The starting design was an antibody Fv modelled against a largely helical face of a phosphopantetheine-containing protein from Gammaproteobacteria.

Target: MHKHEFIALVEDFMDIKLTESAMSMQLVDLEGWDSLHAVRLLSELEMLTGHPVPIPAFLKANTLGDIHRLATLEEAL

Starting design: VH: EVQLQESGPSLVKPSQTLSLTCSVTGDSVTSRYFNWIRKFPGNKLEYMGYISPRGRTRYNPSLESRISITRDTSKNQYYLQLNSVTTEDTATYFCARWFLPFTIDYWGQGTTLTVSS VL: QAVVTQESALTTSPGETVTLTCRSSTGAVTEGHNPNWVQEKPDHLFTGLIGGTDRRMPGVPARFSGSLIGDKAALTITGAQTEDEAIYFCALWQGKILVFGGGTKLTVL

A model of the two together, with the target as the first chain:
Amino acid sequence: MHKHEFIALVEDFMDIKLTESAMSMQLVDLEGWDSLHAVRLLSELEMLTGHPVPIPAFLKANTLGDIHRLATLEEAL
Amino acid sequence: EVQLQESGPSLVKPSQTLSLTCSVTGDSVTSRYFNWIRKFPGNKLEYMGYISPRGRTRYNPSLESRISITRDTSKNQYYLQLNSVTTEDTATYFCARWFLPFTIDYWGQGTTLTVSS
Amino acid sequence: QAVVTQESALTTSPGETVTLTCRSSTGAVTEGHNPNWVQEKPDHLFTGLIGGTDRRMPGVPARFSGSLIGDKAALTITGAQTEDEAIYFCALWQGKILVFGGGTKLTVL
Repeated sequence: MHKHEFIALVEDFMDIKLTESAMSMQLVDLEGWDSLHAVRLLSELEMLTGHPVPIPAFLKANTLGDIHRLATLEEAL
Repeated sequence: EVQLQESGPSLVKPSQTLSLTCSVTGDSVTSRYFNWIRKFPGNKLEYMGYISPRGRTRYNPSLESRISITRDTSKNQYYLQLNSVTTEDTATYFCARWFLPFTIDYWGQGTTLTVSS
Repeated sequence: QAVVTQESALTTSPGETVTLTCRSSTGAVTEGHNPNWVQEKPDHLFTGLIGGTDRRMPGVPARFSGSLIGDKAALTITGAQTEDEAIYFCALWQGKILVFGGGTKLTVL
């Protein structure tokens, strides 16, 4: 999943406008981000990619870039 | 193999509501993003909107006051409703799937709708 | 709303390389526009070819490739075939929706 595809997915999921600088932004600083959105995004990523995202690694993510890296790790496998 | 099939009326009068069905086989209507796209006379395509795996909808701003996309997961179908149609809504309507976010892979055959008095 | 512009028509011959382009009225086309290419053959037969700029859909012949060239998205057909005669649409992500170009009619003589 390319960075731009991921950003577009999150913009749609959160109904917000993002720039590429959002990849390094802390998740707690994203407008409307909370644990419910985290679980829903994980579920959507798993459905779209067809690969499970490790819950422990997902829960340790601090930035959107961290989440994107998890979503792209399945391509290497 | 994923297949998408549109169905609905071929003729609707102005001011009525258009209702179309897309039947999905080979995939679940909750597994991907499913879309409605229409083609006008003169070969112009317009993206109308989508329904997400969790049932969230997003619409083209030009249609937002008139459009509704819904689904029935037990029938594996999703639907287009377009209110207050005019002759400018005459088009061939397609359902389509996103393979990954924003990448269109499968298209239906299309169903032609004429709005005429 | 952005306007997406394509060549209205192009003519090529079997075995030749042809490139179709896709431009946005808002500026340079980037990876963030997630360029898509779709082929239409007679009787409304639509097939997705390319998404994410260069990602070929399963079953699409290798002669089709996508790229960014300058400020535009591009679809290149290397060694065009007579069955490639079709209308080709590009679509660009514009934040909330895809916006389609006017389509390029490719004739293969």

All structures and binding outcomes here were computed, and none was measured. Residues are numbered sequentially along each chain.

Heavy-chain Tyr50, Arg56 and Arg58 gathered around target Asp12, while heavy-chain Tyr33 lay against target Glu44 and Leu48. CDR-H3 covered target Met1, Ala8 and Leu9, and the light chain reached target His4 and Glu5.

## Mutant 1: light-chain W93R

Trp93 in CDR-L3 only grazed target Ala8. With arginine there, the mutant was predicted to bind far better and became the current lead. Arg93 packed against target Glu11 and formed a salt bridge with it, suggesting that this position wanted positive charge more than aromatic bulk. Elsewhere, heavy-chain Arg56 gained a bridge to target Glu44, while heavy-chain Arg58 lost one to target Asp15.

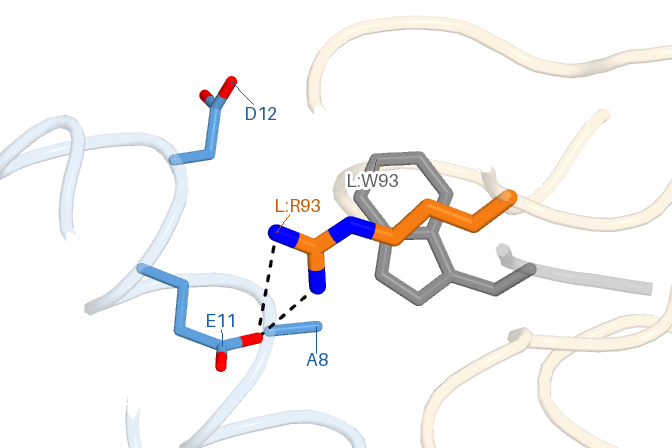
Light-chain W93R beside target Ala8, Glu11 and Asp12, with the old side chain gray, the new one orange and target residues blue. Dashes in these pictures mark polar contacts in a single prediction; the discussion ignores those that don't recur across predictions.

## Mutant 2: heavy-chain P101I

In the current lead, Pro101 of CDR-H3 rested on target Leu9. Predicted binding was improved by isoleucine, which was carried forward. Ile101 spanned target Ala8, Leu9 and Asp12, its branched hydrophobic side chain probably covering the helix more fully. Heavy-chain Tyr33 also moved its hydrogen bond from target Glu44 to Asp12.

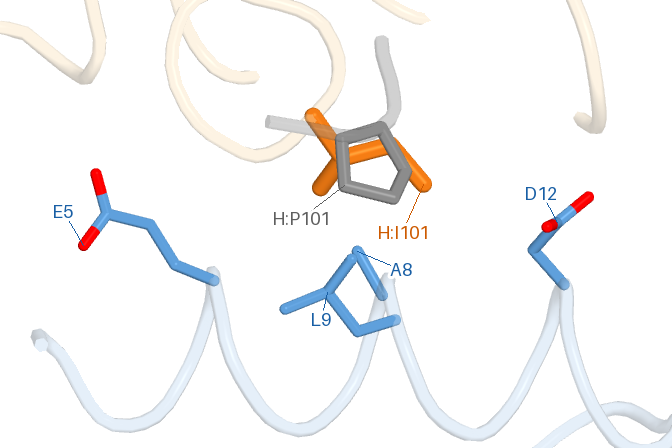
Heavy-chain P101I with target Glu5, Ala8, Leu9 and Asp12.

## Mutant 3: heavy-chain S31T and light-chain D54Q

Heavy-chain Ser31 brushed target Met47 and Leu48, and light-chain Asp54 scarcely reached target His2. The pair was predicted to be tolerated, leaving the current lead in place. Thr31 settled against target Met47, while Gln54 found no lasting partner. Both positions seemed peripheral.

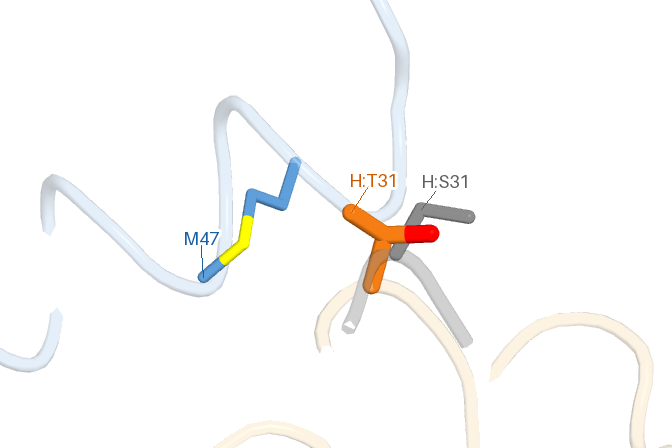
Heavy-chain S31T with target Met47.

## Mutant 4: heavy-chain F102W

Phe102 in CDR-H3 sat against target Ala8. The tryptophan mutant was expected to be a weaker binder and was dropped. Trp102 only skimmed that alanine, and several contacts elsewhere shifted. The larger ring probably fitted this spot less well.

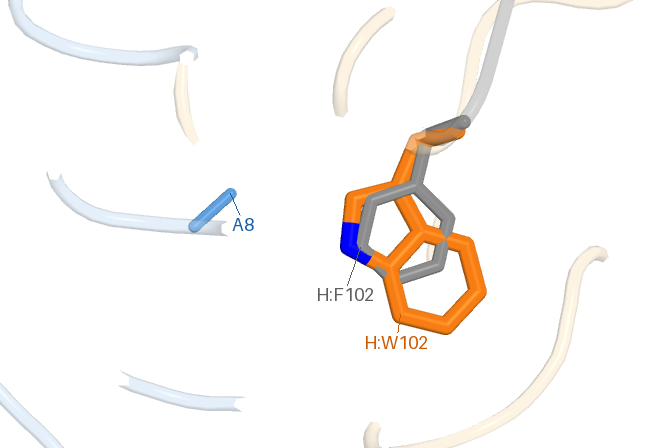
Heavy-chain F102W with target Ala8.

## Mutant 5: heavy-chain Y33W and light-chain R93H

Tyr33 in CDR-H1 touched target Leu9, Asp12 and Leu48, hydrogen-bonding to the aspartate. Light-chain Arg93 touched target Ala8 and bridged to Glu11. Together the substitutions were predicted to be severely damaging. Trp33 kept the hydrogen bond and both leucine contacts, whereas His93 lost hold of the target. The missing salt bridge was a plausible cause, but heavy-chain Arg56 also lost contacts, and neither substitution was tested alone.

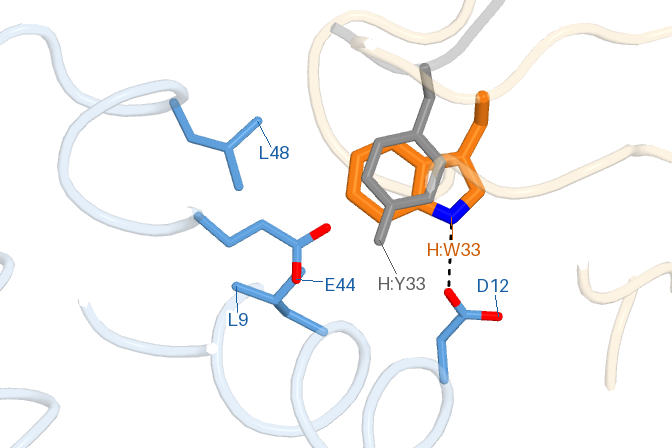
Heavy-chain Y33W with target Leu9, Asp12, Glu44 and Leu48.

## Mutant 6: heavy-chain Y33H

The same tyrosine, engaging target Leu9, Asp12 and Leu48, was next replaced on its own. Predicted binding was sharply reduced. His33 made only faint contact with target Asp12 and Glu44. The smaller, more polar ring apparently could not pack against the leucines and reach the aspartate as tyrosine had.

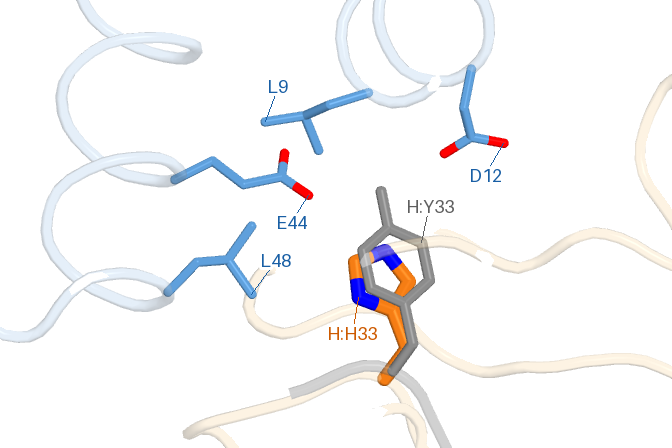
Heavy-chain Y33H with target Leu9, Asp12, Glu44 and Leu48.

## Mutant 7: heavy-chain S31T and Y33R

Ser31 lay at the edge of target Met47 and Leu48, while Tyr33 held the target's two leucines and Asp12. This mutant was predicted to bind far worse. Thr31 remained marginal, and Arg33 formed salt bridges with target Asp12 and Glu44 but gave up the leucines. Because S31T had been tolerated earlier, arginine was the likelier cause. New salt bridges seemingly could not replace aromatic packing here.

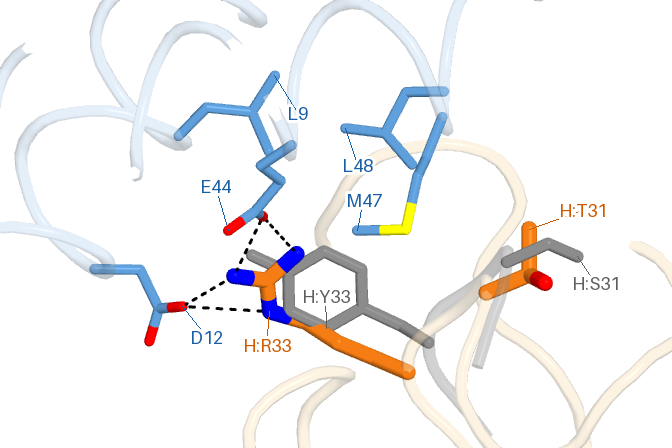
Heavy-chain Y33R and S31T with target Leu9, Asp12, Glu44, Met47 and Leu48.

## Mutant 8: heavy-chain P53G

Pro53 in CDR-H2 leaned on target Glu44 and Leu48. With glycine, predicted binding was essentially unchanged, and the current lead stood. Gly53 made no persistent contact, so the proline's packing probably contributed little.

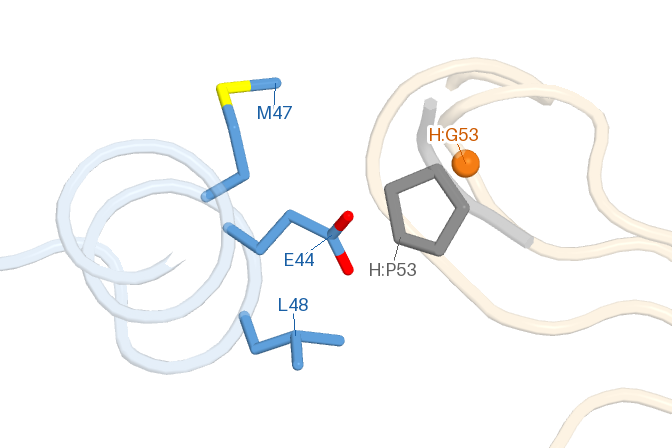
Heavy-chain P53G with target Glu44, Met47 and Leu48.

## Mutant 9: heavy-chain I101D and light-chain R55K

Heavy-chain Ile101 covered target Ala8, Leu9 and Asp12, and Arg55 in CDR-L2 paired with target Glu5. The mutant was expected to be a much weaker binder. It could not be placed reliably on the target, so its contacts were unknown. An aspartate facing hydrophobic residues and another acid would plausibly be costly, although the lysine may also have contributed.

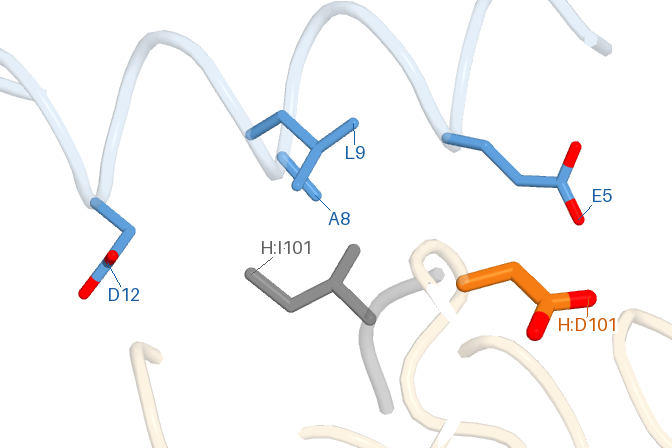
Heavy-chain I101D, superimposed on the current lead's pose, with target Glu5, Ala8, Leu9 and Asp12.

## Mutant 10: light-chain E31Q

Glu31 in CDR-L1 lay against target His4 and hydrogen-bonded to it. Glutamine was predicted to be tolerated but was not adopted. It kept the packing without the hydrogen bond, suggesting that neither that bond nor the charge was essential.

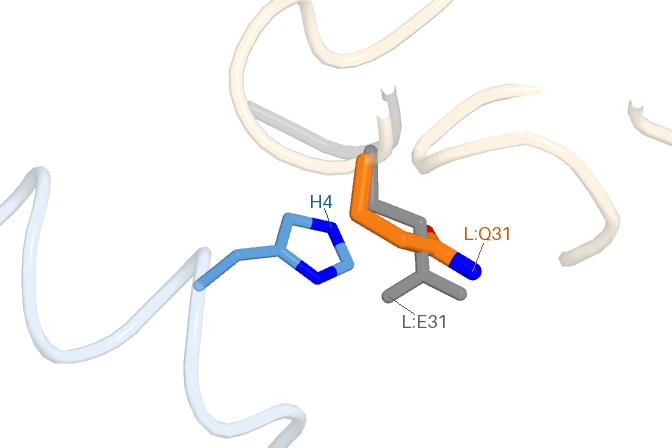
Light-chain E31Q with target His4.

## Mutant 11: heavy-chain S52I and R56E

In CDR-H2, Ser52 just reached target Asp12, while Arg56 bridged target Asp12 and Glu44 and rested on Phe13. Predicted binding was greatly reduced. Ile52 made only glancing contacts, Glu56 disengaged, and heavy-chain Tyr33 lost target Asp12. Charge reversal beside two acids was the likeliest explanation, though the bulkier isoleucine could not be excluded.

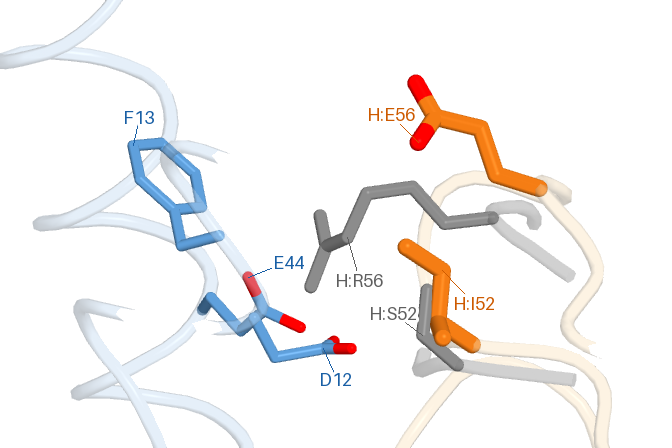
Heavy-chain R56E and S52I with target Asp12, Phe13 and Glu44.

## Mutant 12: heavy-chain L100Q and light-chain R55F

Leu100 in CDR-H3 nestled among target Met1, Glu5 and Leu48, and light-chain Arg55 bridged to that glutamate. The combination was predicted to be damaging. Gln100 retained only target Met1, and Phe55 had no stable contact. Lost hydrophobic packing, the lost salt bridge or both could have been responsible.

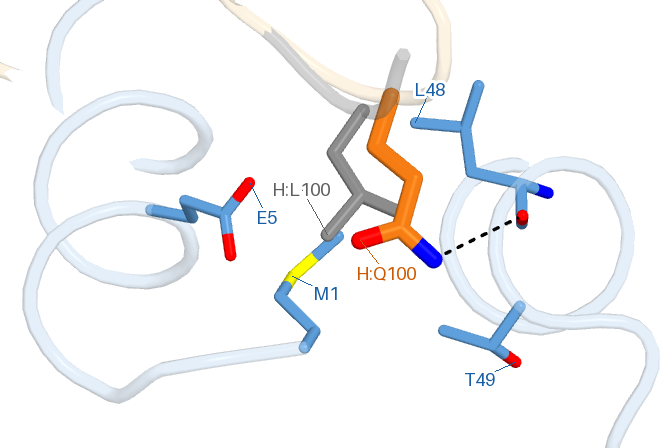
Heavy-chain L100Q with target Met1, Glu5, Leu48 and Thr49.

## Mutant 13: light-chain R55N

Here Arg55, the partner of target Glu5, was changed alone. The mutant was predicted to bind worse. Asn55 hydrogen-bonded to target His2, but the salt bridge was gone. A short, neutral side chain appeared to be a poor exchange for arginine's reach and charge.

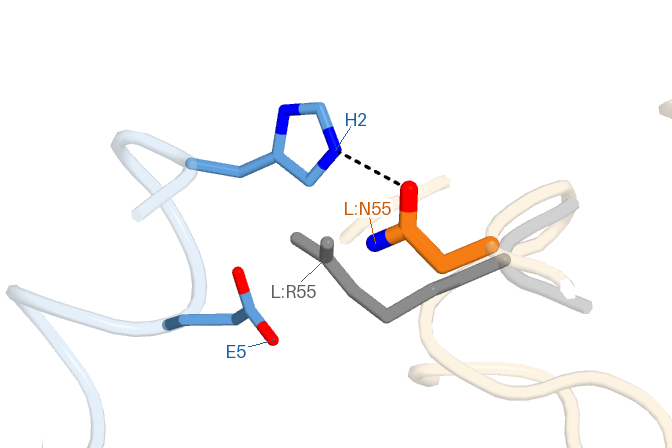
Light-chain R55N with target His2 and Glu5.

## Mutant 14: heavy-chain R32M

Arg32 in CDR-H1 donated a hydrogen bond to the backbone of target Met47. Methionine was expected to give a weaker binder, so arginine stayed. Met32 packed against target Leu48, but its side chain could not supply that bond, which may have steadied this edge of the interface. Heavy-chain Leu100 also lost some packing.

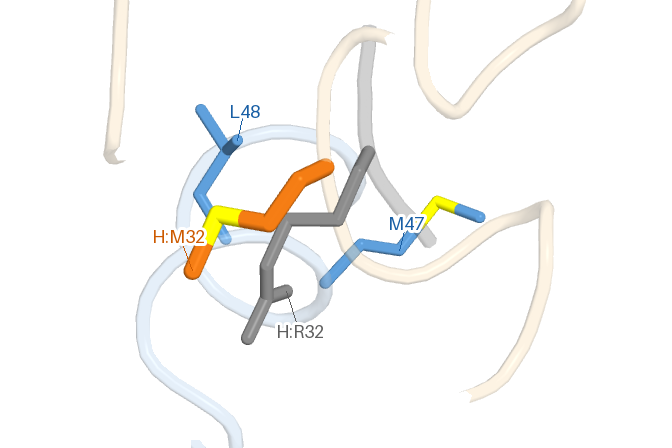
Heavy-chain R32M with target Met47 and Leu48.

## Mutant 15: heavy-chain R54G and light-chain N34H

Arg54 in CDR-H2 pressed against the like-charged target Arg40, and Asn34 in CDR-L1 hardly reached target His4 and Glu5. The pair was predicted to be advantageous, and this mutant became the current lead. Gly54 left the target arginine and only grazed target Glu44, while His34 packed against target His4 and Glu5. Relief of repulsion and fuller packing were both plausible reasons, but their shares could not be separated.

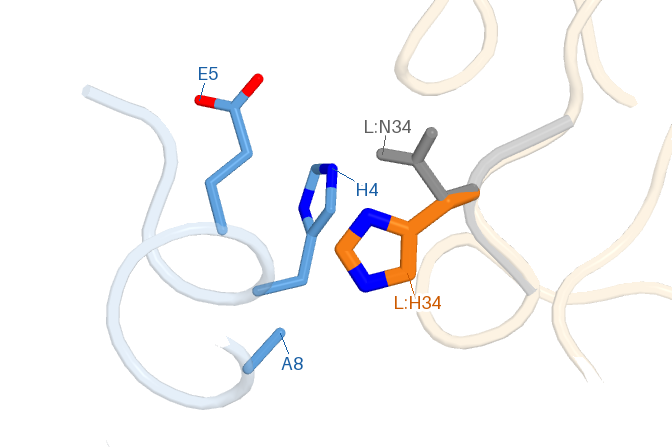
Light-chain N34H with target His4, Glu5 and Ala8.

## Mutant 16: light-chain G32R

Gly32 in CDR-L1 had no consistent contact with the target. Arginine left predicted binding about the same and was not kept. It added a salt bridge to target Glu11 and a hydrogen bond to the backbone of target Leu18, so the contacts did not explain the lack of gain.

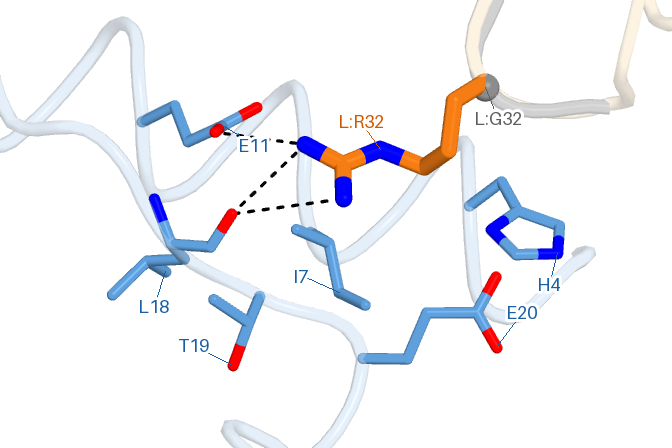
Light-chain G32R with target His4, Ile7, Glu11, Leu18, Thr19 and Glu20.

## Mutant 17: heavy-chain F99Y

Phe99 in CDR-H3 lightly touched target Glu5. Tyrosine was predicted to be tolerated, and the current lead was retained. The contact stayed slight, and the added hydroxyl apparently found no useful partner.

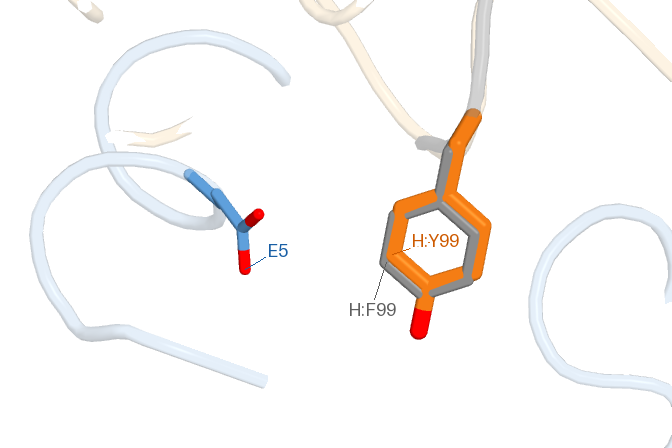
Heavy-chain F99Y with target Glu5.

## What the predictions favor

The best design was mutant 15, carrying heavy-chain R54G and P101I with light-chain N34H and W93R. It was predicted to bind far better than the starting design, with a confidently modelled interface.

Final design: VH: EVQLQESGPSLVKPSQTLSLTCSVTGDSVTSRYFNWIRKFPGNKLEYMGYISPGGRTRYNPSLESRISITRDTSKNQYYLQLNSVTTEDTATYFCARWFLIFTIDYWGQGTTLTVSS VL: QAVVTQESALTTSPGETVTLTCRSSTGAVTEGHHPNWVQEKPDHLFTGLIGGTDRRMPGVPARFSGSLIGDKAALTITGAQTEDEAIYFCALRQGKILVFGGGTKLTVL

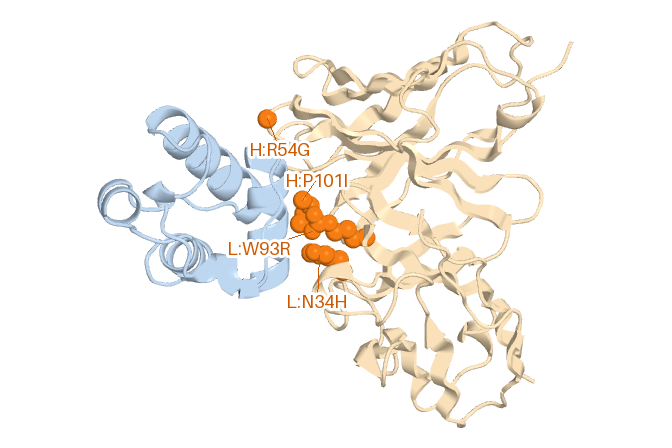
The final complex, with the target pale blue, the binder pale orange and side chains that differ from the start as orange spheres.

The predictions favor a hydrophobic center bordered by arginines that meet the target's acids. At the center, heavy-chain Tyr33 combined packing against target Leu9 and Leu48 with a hydrogen bond to Asp12, and every mutant replacing it was predicted to bind far worse. Over target Ala8 and Leu9, heavy-chain position 101 preferred isoleucine to proline, and position 102 preferred phenylalanine to tryptophan. Heavy-chain Leu100 probably belonged to this center too.

Around it, the predictions favor light-chain Arg93 facing target Glu11, light-chain Arg55 facing target Glu5, and heavy-chain Arg32 reaching the backbone of target Met47. With evidence only from paired substitutions, they also favor heavy-chain Arg56 between target Asp12 and Glu44, light-chain His34 against target His4 and Glu5, and removing heavy-chain Arg54 from beside target Arg40.

They argue against placing acids near target Asp12, trading central packing for charge, or assuming that an extra contact at the rim will strengthen predicted binding.